User: The target is a cold-shock protein from Alphaproteobacteria.

Target sequence: MSSKGAVKWFNSQKGYGFIQPDDGGKDVFVHISAVERAGLSGLADGQKIAYELVTERGKTSAANLELL

Starting binder: SQESSSASSREKRALERQLRSNDRQIDRILKIIRAFFKGDDDKDDDRGGGGDIDDLIDRLRDLGKEQVKIKKKLKALQ

Computed backbone of the complex, before any changes:
Amino acid sequence: MSSKGAVKWFNSQKGYGFIQPDDGGKDVFVHISAVERAGLSGLADGQKIAYELVTERGKTSAANLELL
Amino acid sequence: SQESSSASSREKRALERQLRSNDRQIDRILKIIRAFFKGDDDKDDDRGGGGDIDDLIDRLRDLGKEQVKIKKKLKALQ
């Protein structure tokens, strides 16, 4: 089941940012590689976004991004 | 004559130094995290500390919050 949130901020120069979940949980890390996979060049502050939480080797990040 | 502005200039320089140090730490952490996200680094670079990327992400979150604070203070000082 995909999660929903809003982009808290995204730094396109450094290639990372954070998404604030709609459920009020801890900010979720997003790397530019996930943004590029979604066909996007960057994320705007406040952009409503759907994502999946992926946990891999102690790494939790947003993947499968879809602008809402 | 214009010494009253030197305290503000010292604060600006200290904040800018903090910002640069913060920026370097972010770059260092992102370099480590990038390898995990791309997976193109098949060399044995995982000597030791490869277990807890969430700790590095927590540091990025804290550094990002600090960076916002620093930039806000710099804006207030103009």

Expert: Every structure and change in binding here is a computational prediction, not a measurement.

User: What does L30W+F37K+I53L do to the starting binder, our first reference?

Expert: Computed binding stays about level, so the reference stands. Binder Trp30 keeps leucine's contact with target Tyr16 and trades Lys14 for Phe29 and His31. Binder Lys37 loses phenylalanine's contacts with target Phe29, His31 and Lys59, while position 53 moves from target Lys59 to Arg57. Gains and losses may cancel.

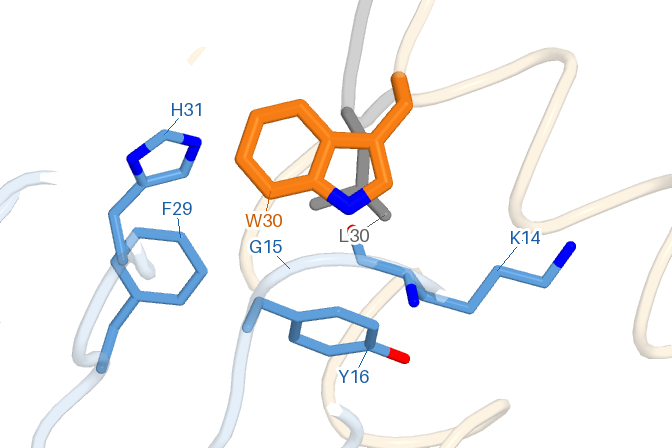
L30W near target Lys14, Tyr16, Phe29 and His31, with the old side chain gray, the new one orange and target residues blue. Here and below, any dashes link polar atoms that lie close in one sampled model; the discussion ignores those that don't recur across predictions.

User: What about G51E+L60W?

Expert: It comes out far behind in the prediction and is dropped. Binder Gly51 has no stable contact, whereas Leu60 sits against target Tyr16, Phe18 and Phe29. Tryptophan may crowd that aromatic patch, but the variant cannot be placed reliably, and neither mutation is tested alone.

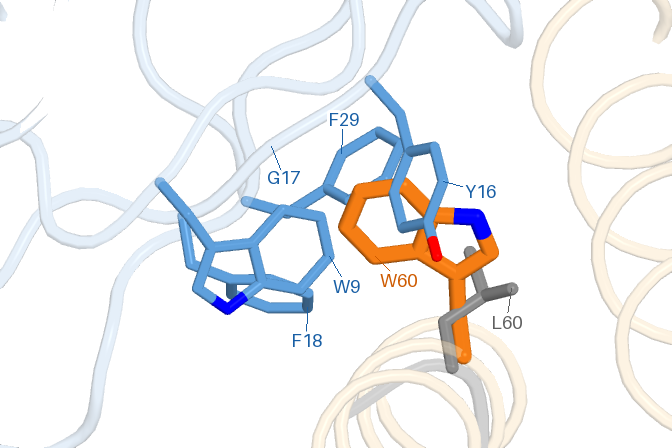
L60W overlaid on the reference pose, near target Trp9, Tyr16, Phe18 and Phe29.

User: And D27K+L30A+R61E?

Expert: Computed binding goes down sharply, so the reference stays. No dependable complex emerges, but the old contacts suggest reasons. Binder Asp27 pairs with target Lys14, which lysine could repel. Alanine offers less surface than binder Leu30 to target Tyr16, and replacing binder Arg61 with glutamate puts an acid beside the target's own Asp27.

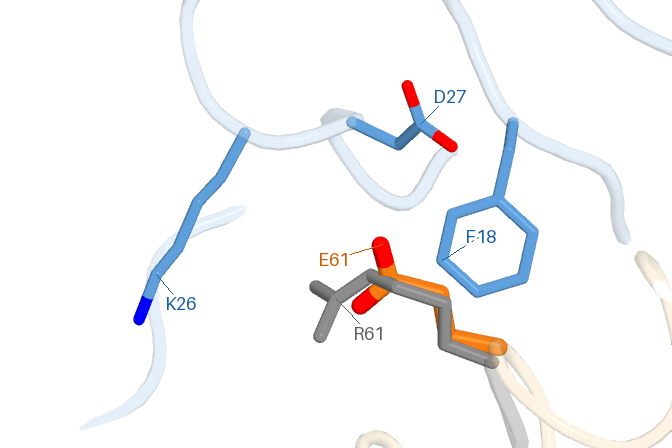
R61E with target Phe18, Lys26 and Asp27.

User: How does F37Y+G51Y fare?

Expert: It ties in the prediction and is not kept. Binder Tyr37 still lies against target Phe29 and Lys59, as suits another aromatic ring, though it leaves His31. Position 51 makes no lasting contact either way.

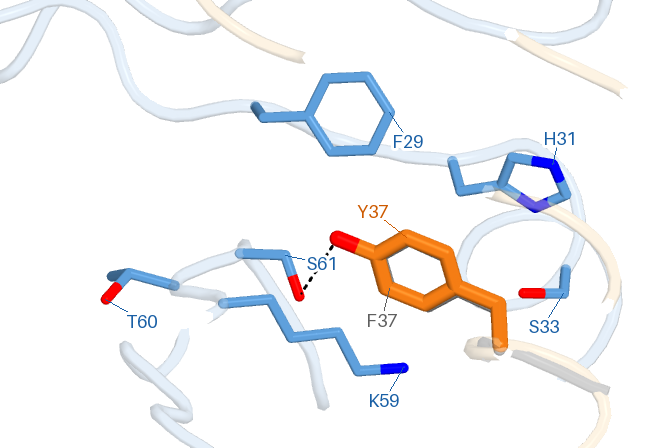
F37Y among target Phe29, His31, Lys59 and Ser61.

User: What happens with L30Q+R61T?

Expert: This variant is predicted to bind far more weakly and is discarded. Its placement is uncertain. Polar glutamine may serve poorly where binder Leu30 meets target Lys14 and Tyr16, and threonine may be too short to follow binder Arg61 to target Phe18 and Asp27. Either could be responsible.

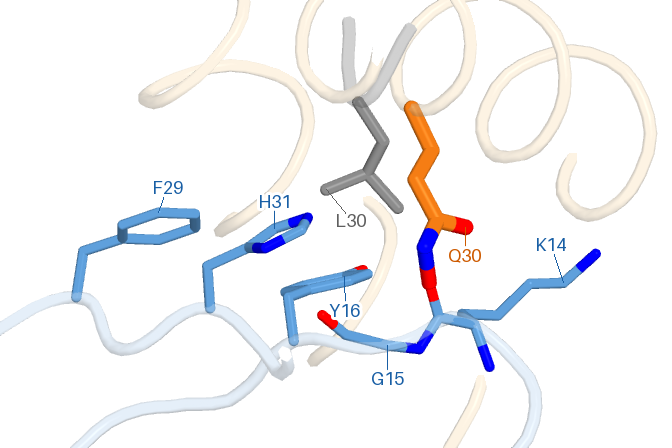
L30Q beside target Lys14, Tyr16, Phe29 and His31.

User: What does a round with F37Q+D58E show?

Expert: Predicted binding hardly moves, and the reference holds. Binder Gln37 retains only target Lys59, and Glu58 loses aspartate's salt bridge to target Lys26. New contacts elsewhere, including a hydrogen bond from binder Gln67 to target Asn11, may compensate.

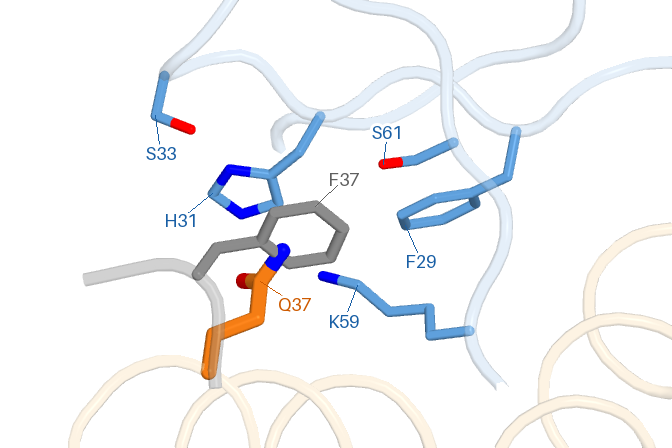
F37Q near target Phe29, His31 and Lys59.

User: How about L30M+R34D+K69R?

Expert: It comes out ahead in the prediction and becomes the reference. On the binder's first helix, Arg34 only grazes target His31, whereas Asp34 hydrogen-bonds to it, a natural pairing of carboxylate and imidazole. Binder Met30 keeps target Tyr16 but leaves Lys14, and position 69 stays unengaged. Binder Phe36 also gains target Arg57 and Lys59, while binder Leu60 exchanges contact with target Phe18 for a backbone hydrogen bond to Tyr16. The histidine bond plausibly helps, though no mutation is isolated.

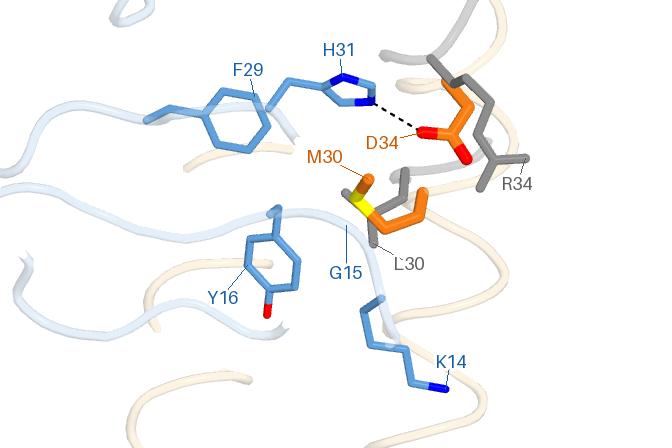
L30M+R34D with target Lys14, Tyr16, Phe29 and His31.

User: What follows from I33V+K65D?

Expert: Computed binding goes up, and both mutations carry forward. On the binder's third helix, Lys65 merely brushes target Trp9. Asp65 hydrogen-bonds to that tryptophan and forms a salt bridge with target Lys8, so the charge reversal appears to suit this spot. Binder Val33 preserves isoleucine's contact with target Phe29. Elsewhere, binder Val68 settles against target Trp9, and binder Arg61 loses a salt bridge to target Asp27. Asp65 is the likelier contributor, but that is an inference.

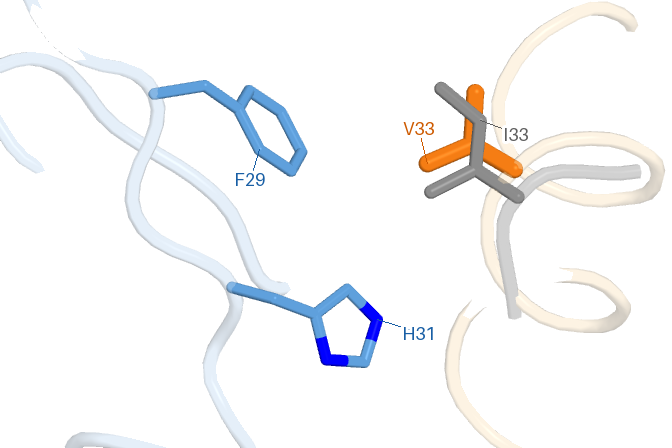
I33V beside target Phe29 and His31.

User: And D27H+I53T?

Expert: The prediction is essentially unchanged, so neither is adopted. Binder His27 gives up aspartate's salt bridge to target Lys14, suggesting that this pairing is dispensable here. Binder Thr53 touches target Lys59 as isoleucine does.

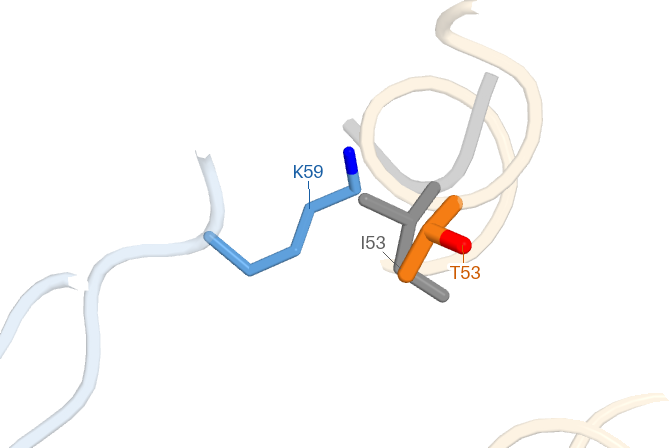
I53T next to target Lys59.

User: What does F36A+R61Q+V68E do?

Expert: It draws level in the prediction, leaving the reference in place. Binder Ala36 loses a backbone hydrogen bond to target Arg57 and most contact with Lys59. Binder Gln61 still reaches target Phe18 and hydrogen-bonds to Asp27, apparently covering arginine's role. Binder Glu68 stays against target Trp9 but brings its negative charge near target Asp45.

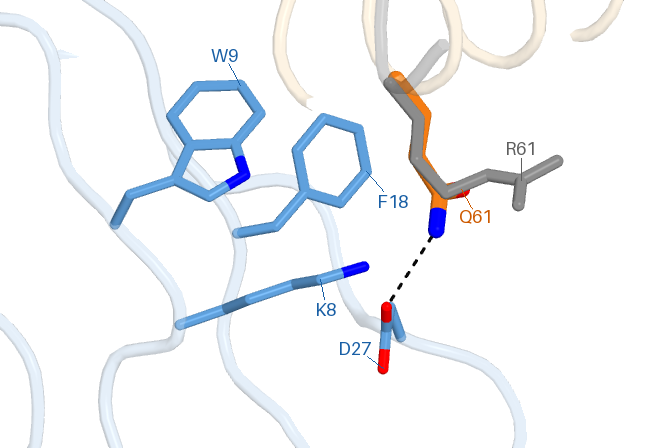
R61Q among target Lys8, Trp9, Phe18 and Asp27.

User: How does D34S+I53E compare?

Expert: Computed binding is about the same, and the pair is set aside. Binder Ser34 maintains the hydrogen bond to target His31, so a charge seems unnecessary there. Binder Glu53 rests against target Lys59 without forming a salt bridge, while binder Phe37 loses touch with that lysine.

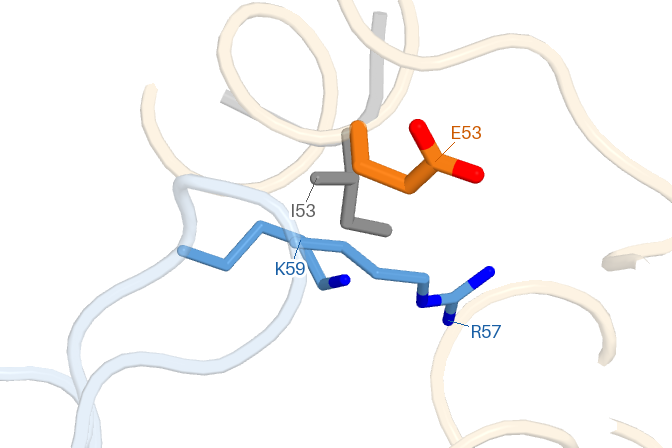
I53E near target Arg57 and Lys59.

User: What about D44Y+R61K?

Expert: Neither ahead nor behind in the prediction, it is not retained. Binder Lys61 keeps arginine's contacts with target Phe18 and Asp27 and forms a salt bridge with the latter, perhaps offset by repulsion from target Lys8. Position 44, on the binder's second helix, remains unengaged.

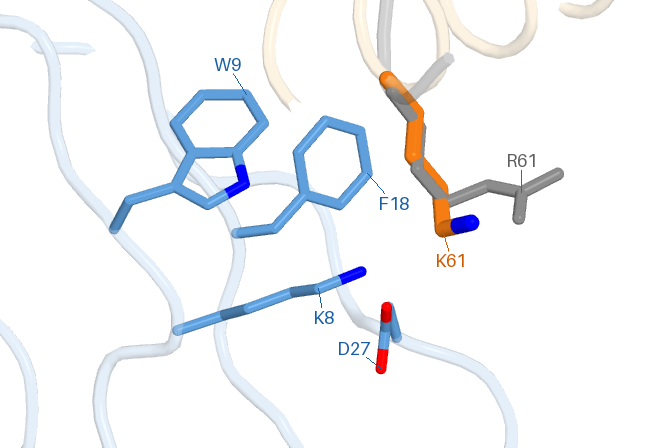
R61K with target Lys8, Trp9, Phe18 and Asp27.

User: And a round with K12M+I53M?

Expert: The variant is predicted to bind more tightly and takes over as the reference. Binder Met53 lies against target Lys59, as isoleucine does, and position 12 has no stable contact before or after. Flexible methionine might fit the lysine's hydrocarbon stem better, but the contacts do not explain the gain.

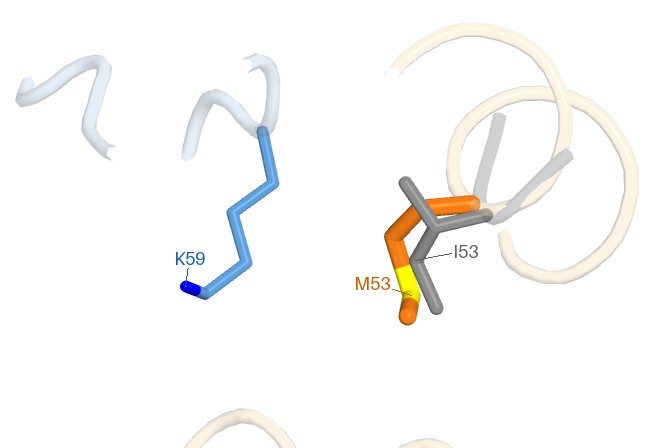
I53M beside target Lys59.

User: What comes of D41E+G50P?

Expert: Predicted binding holds steady, as does the reference. Neither acid at binder position 41 engages the target. Binder Pro50 loses glycine's faint touch on target Gly58, and binder Phe37 slips off target Lys59, apparently at little cost.

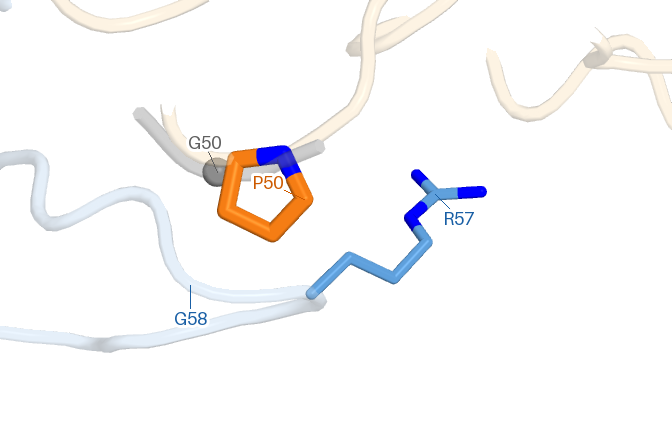
G50P near target Arg57 and Gly58.

User: How about K43E+G50P+D54R?

Expert: It matches the reference in the prediction and is left aside. Binder Pro50 skims target Arg57 and Gly58, position 54 only brushes Gly58 with either side chain, and position 43 has no regular partner. Such marginal contact may explain why the charge reversals matter little.

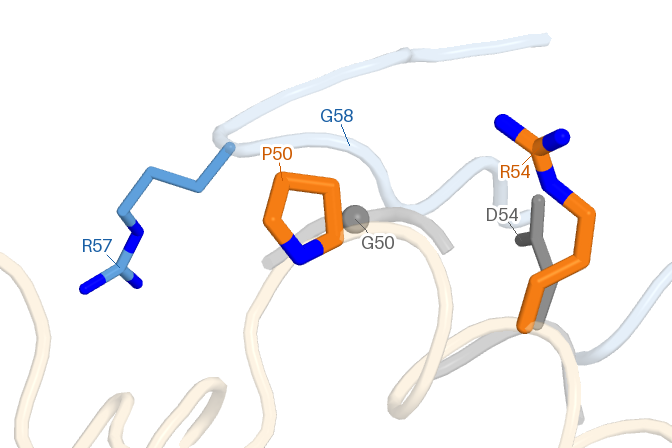
G50P+D54R by target Arg57 and Gly58.

User: What does F36H+K43E+D44L change?

Expert: There is no clear shift in computed binding, so the reference remains. Binder His36 loses phenylalanine's contact with target Lys59, which, as with alanine there, suggests a minor role for that ring. Binder positions 43 and 44 still make no lasting contact.

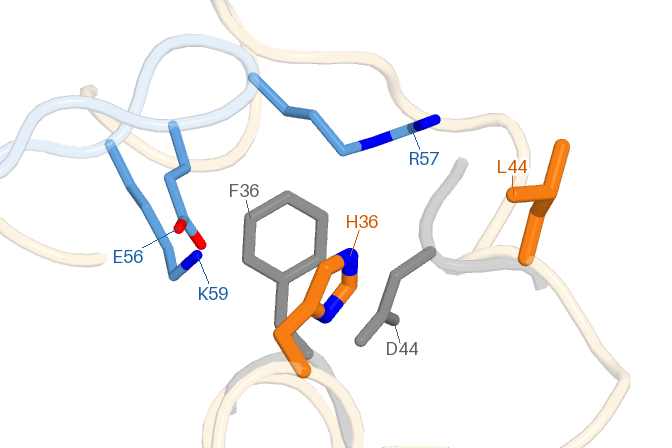
F36H+D44L with target Glu56, Arg57 and Lys59.

User: And E16L+G48V?

Expert: The prediction is a tie, and neither mutation is kept. Binder position 16, on the first helix, and position 48, in a loop, have no consistent target partner before or after, which fits that result.

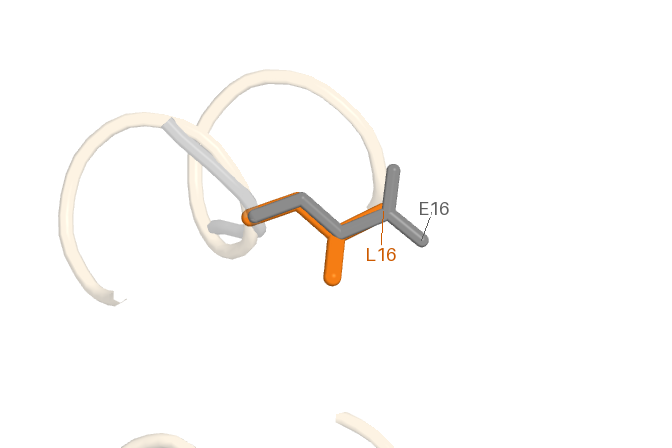
E16L, with no target residue close enough to draw.

User: Which design is best overall, and what does this target want?

Expert: The best carries K12M+L30M+I33V+R34D+I53M+K65D+K69R. It is predicted to bind far more tightly than the start, with a confidently modelled interface.

Final binder: SQESSSASSREMRALERQLRSNDRQIDRIMKIVDAFFKGDDDKDDDRGGGGDMDDLIDRLRDLGDEQVRIKKKLKALQ

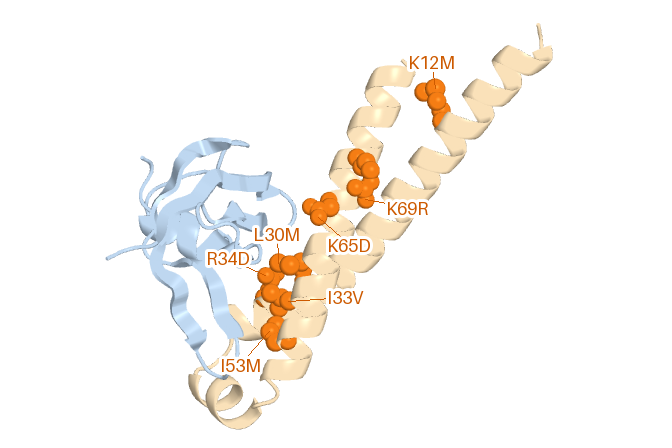
The final complex, with the target pale blue, the binder pale orange and side chains that differ from the start as orange spheres.

The predictions favor hydrophobic side chains on the binder's first and third helices, covering the target's aromatic strands. Binder Ile26, Met30 and Leu60 meet target Tyr16; binder Val33, Phe37 and Ile57 cover target Phe29; and binder Val68 meets target Trp9. Binder Met53 rests on target Lys59, although polar side chains are tolerated at 53 and 37.

Around that core, the predictions favor matched polar partners: a small hydrogen-bonding residue at binder 34 for target His31, aspartate at 65 for target Lys8 and Trp9, and arginine, lysine or glutamine at 61 to span target Phe18 and Asp27. Binder acids at 23, 27 and 58 pair with target Lys14 or Lys26, though the bridges from 27 and 58 each appear expendable.

The predictions argue against tryptophan at binder 60, alanine or glutamine at 30, glutamate or threonine at 61, lysine at 27 and possibly glutamate at 51. Each appears only alongside other mutations, so its own share of the predicted loss is uncertain.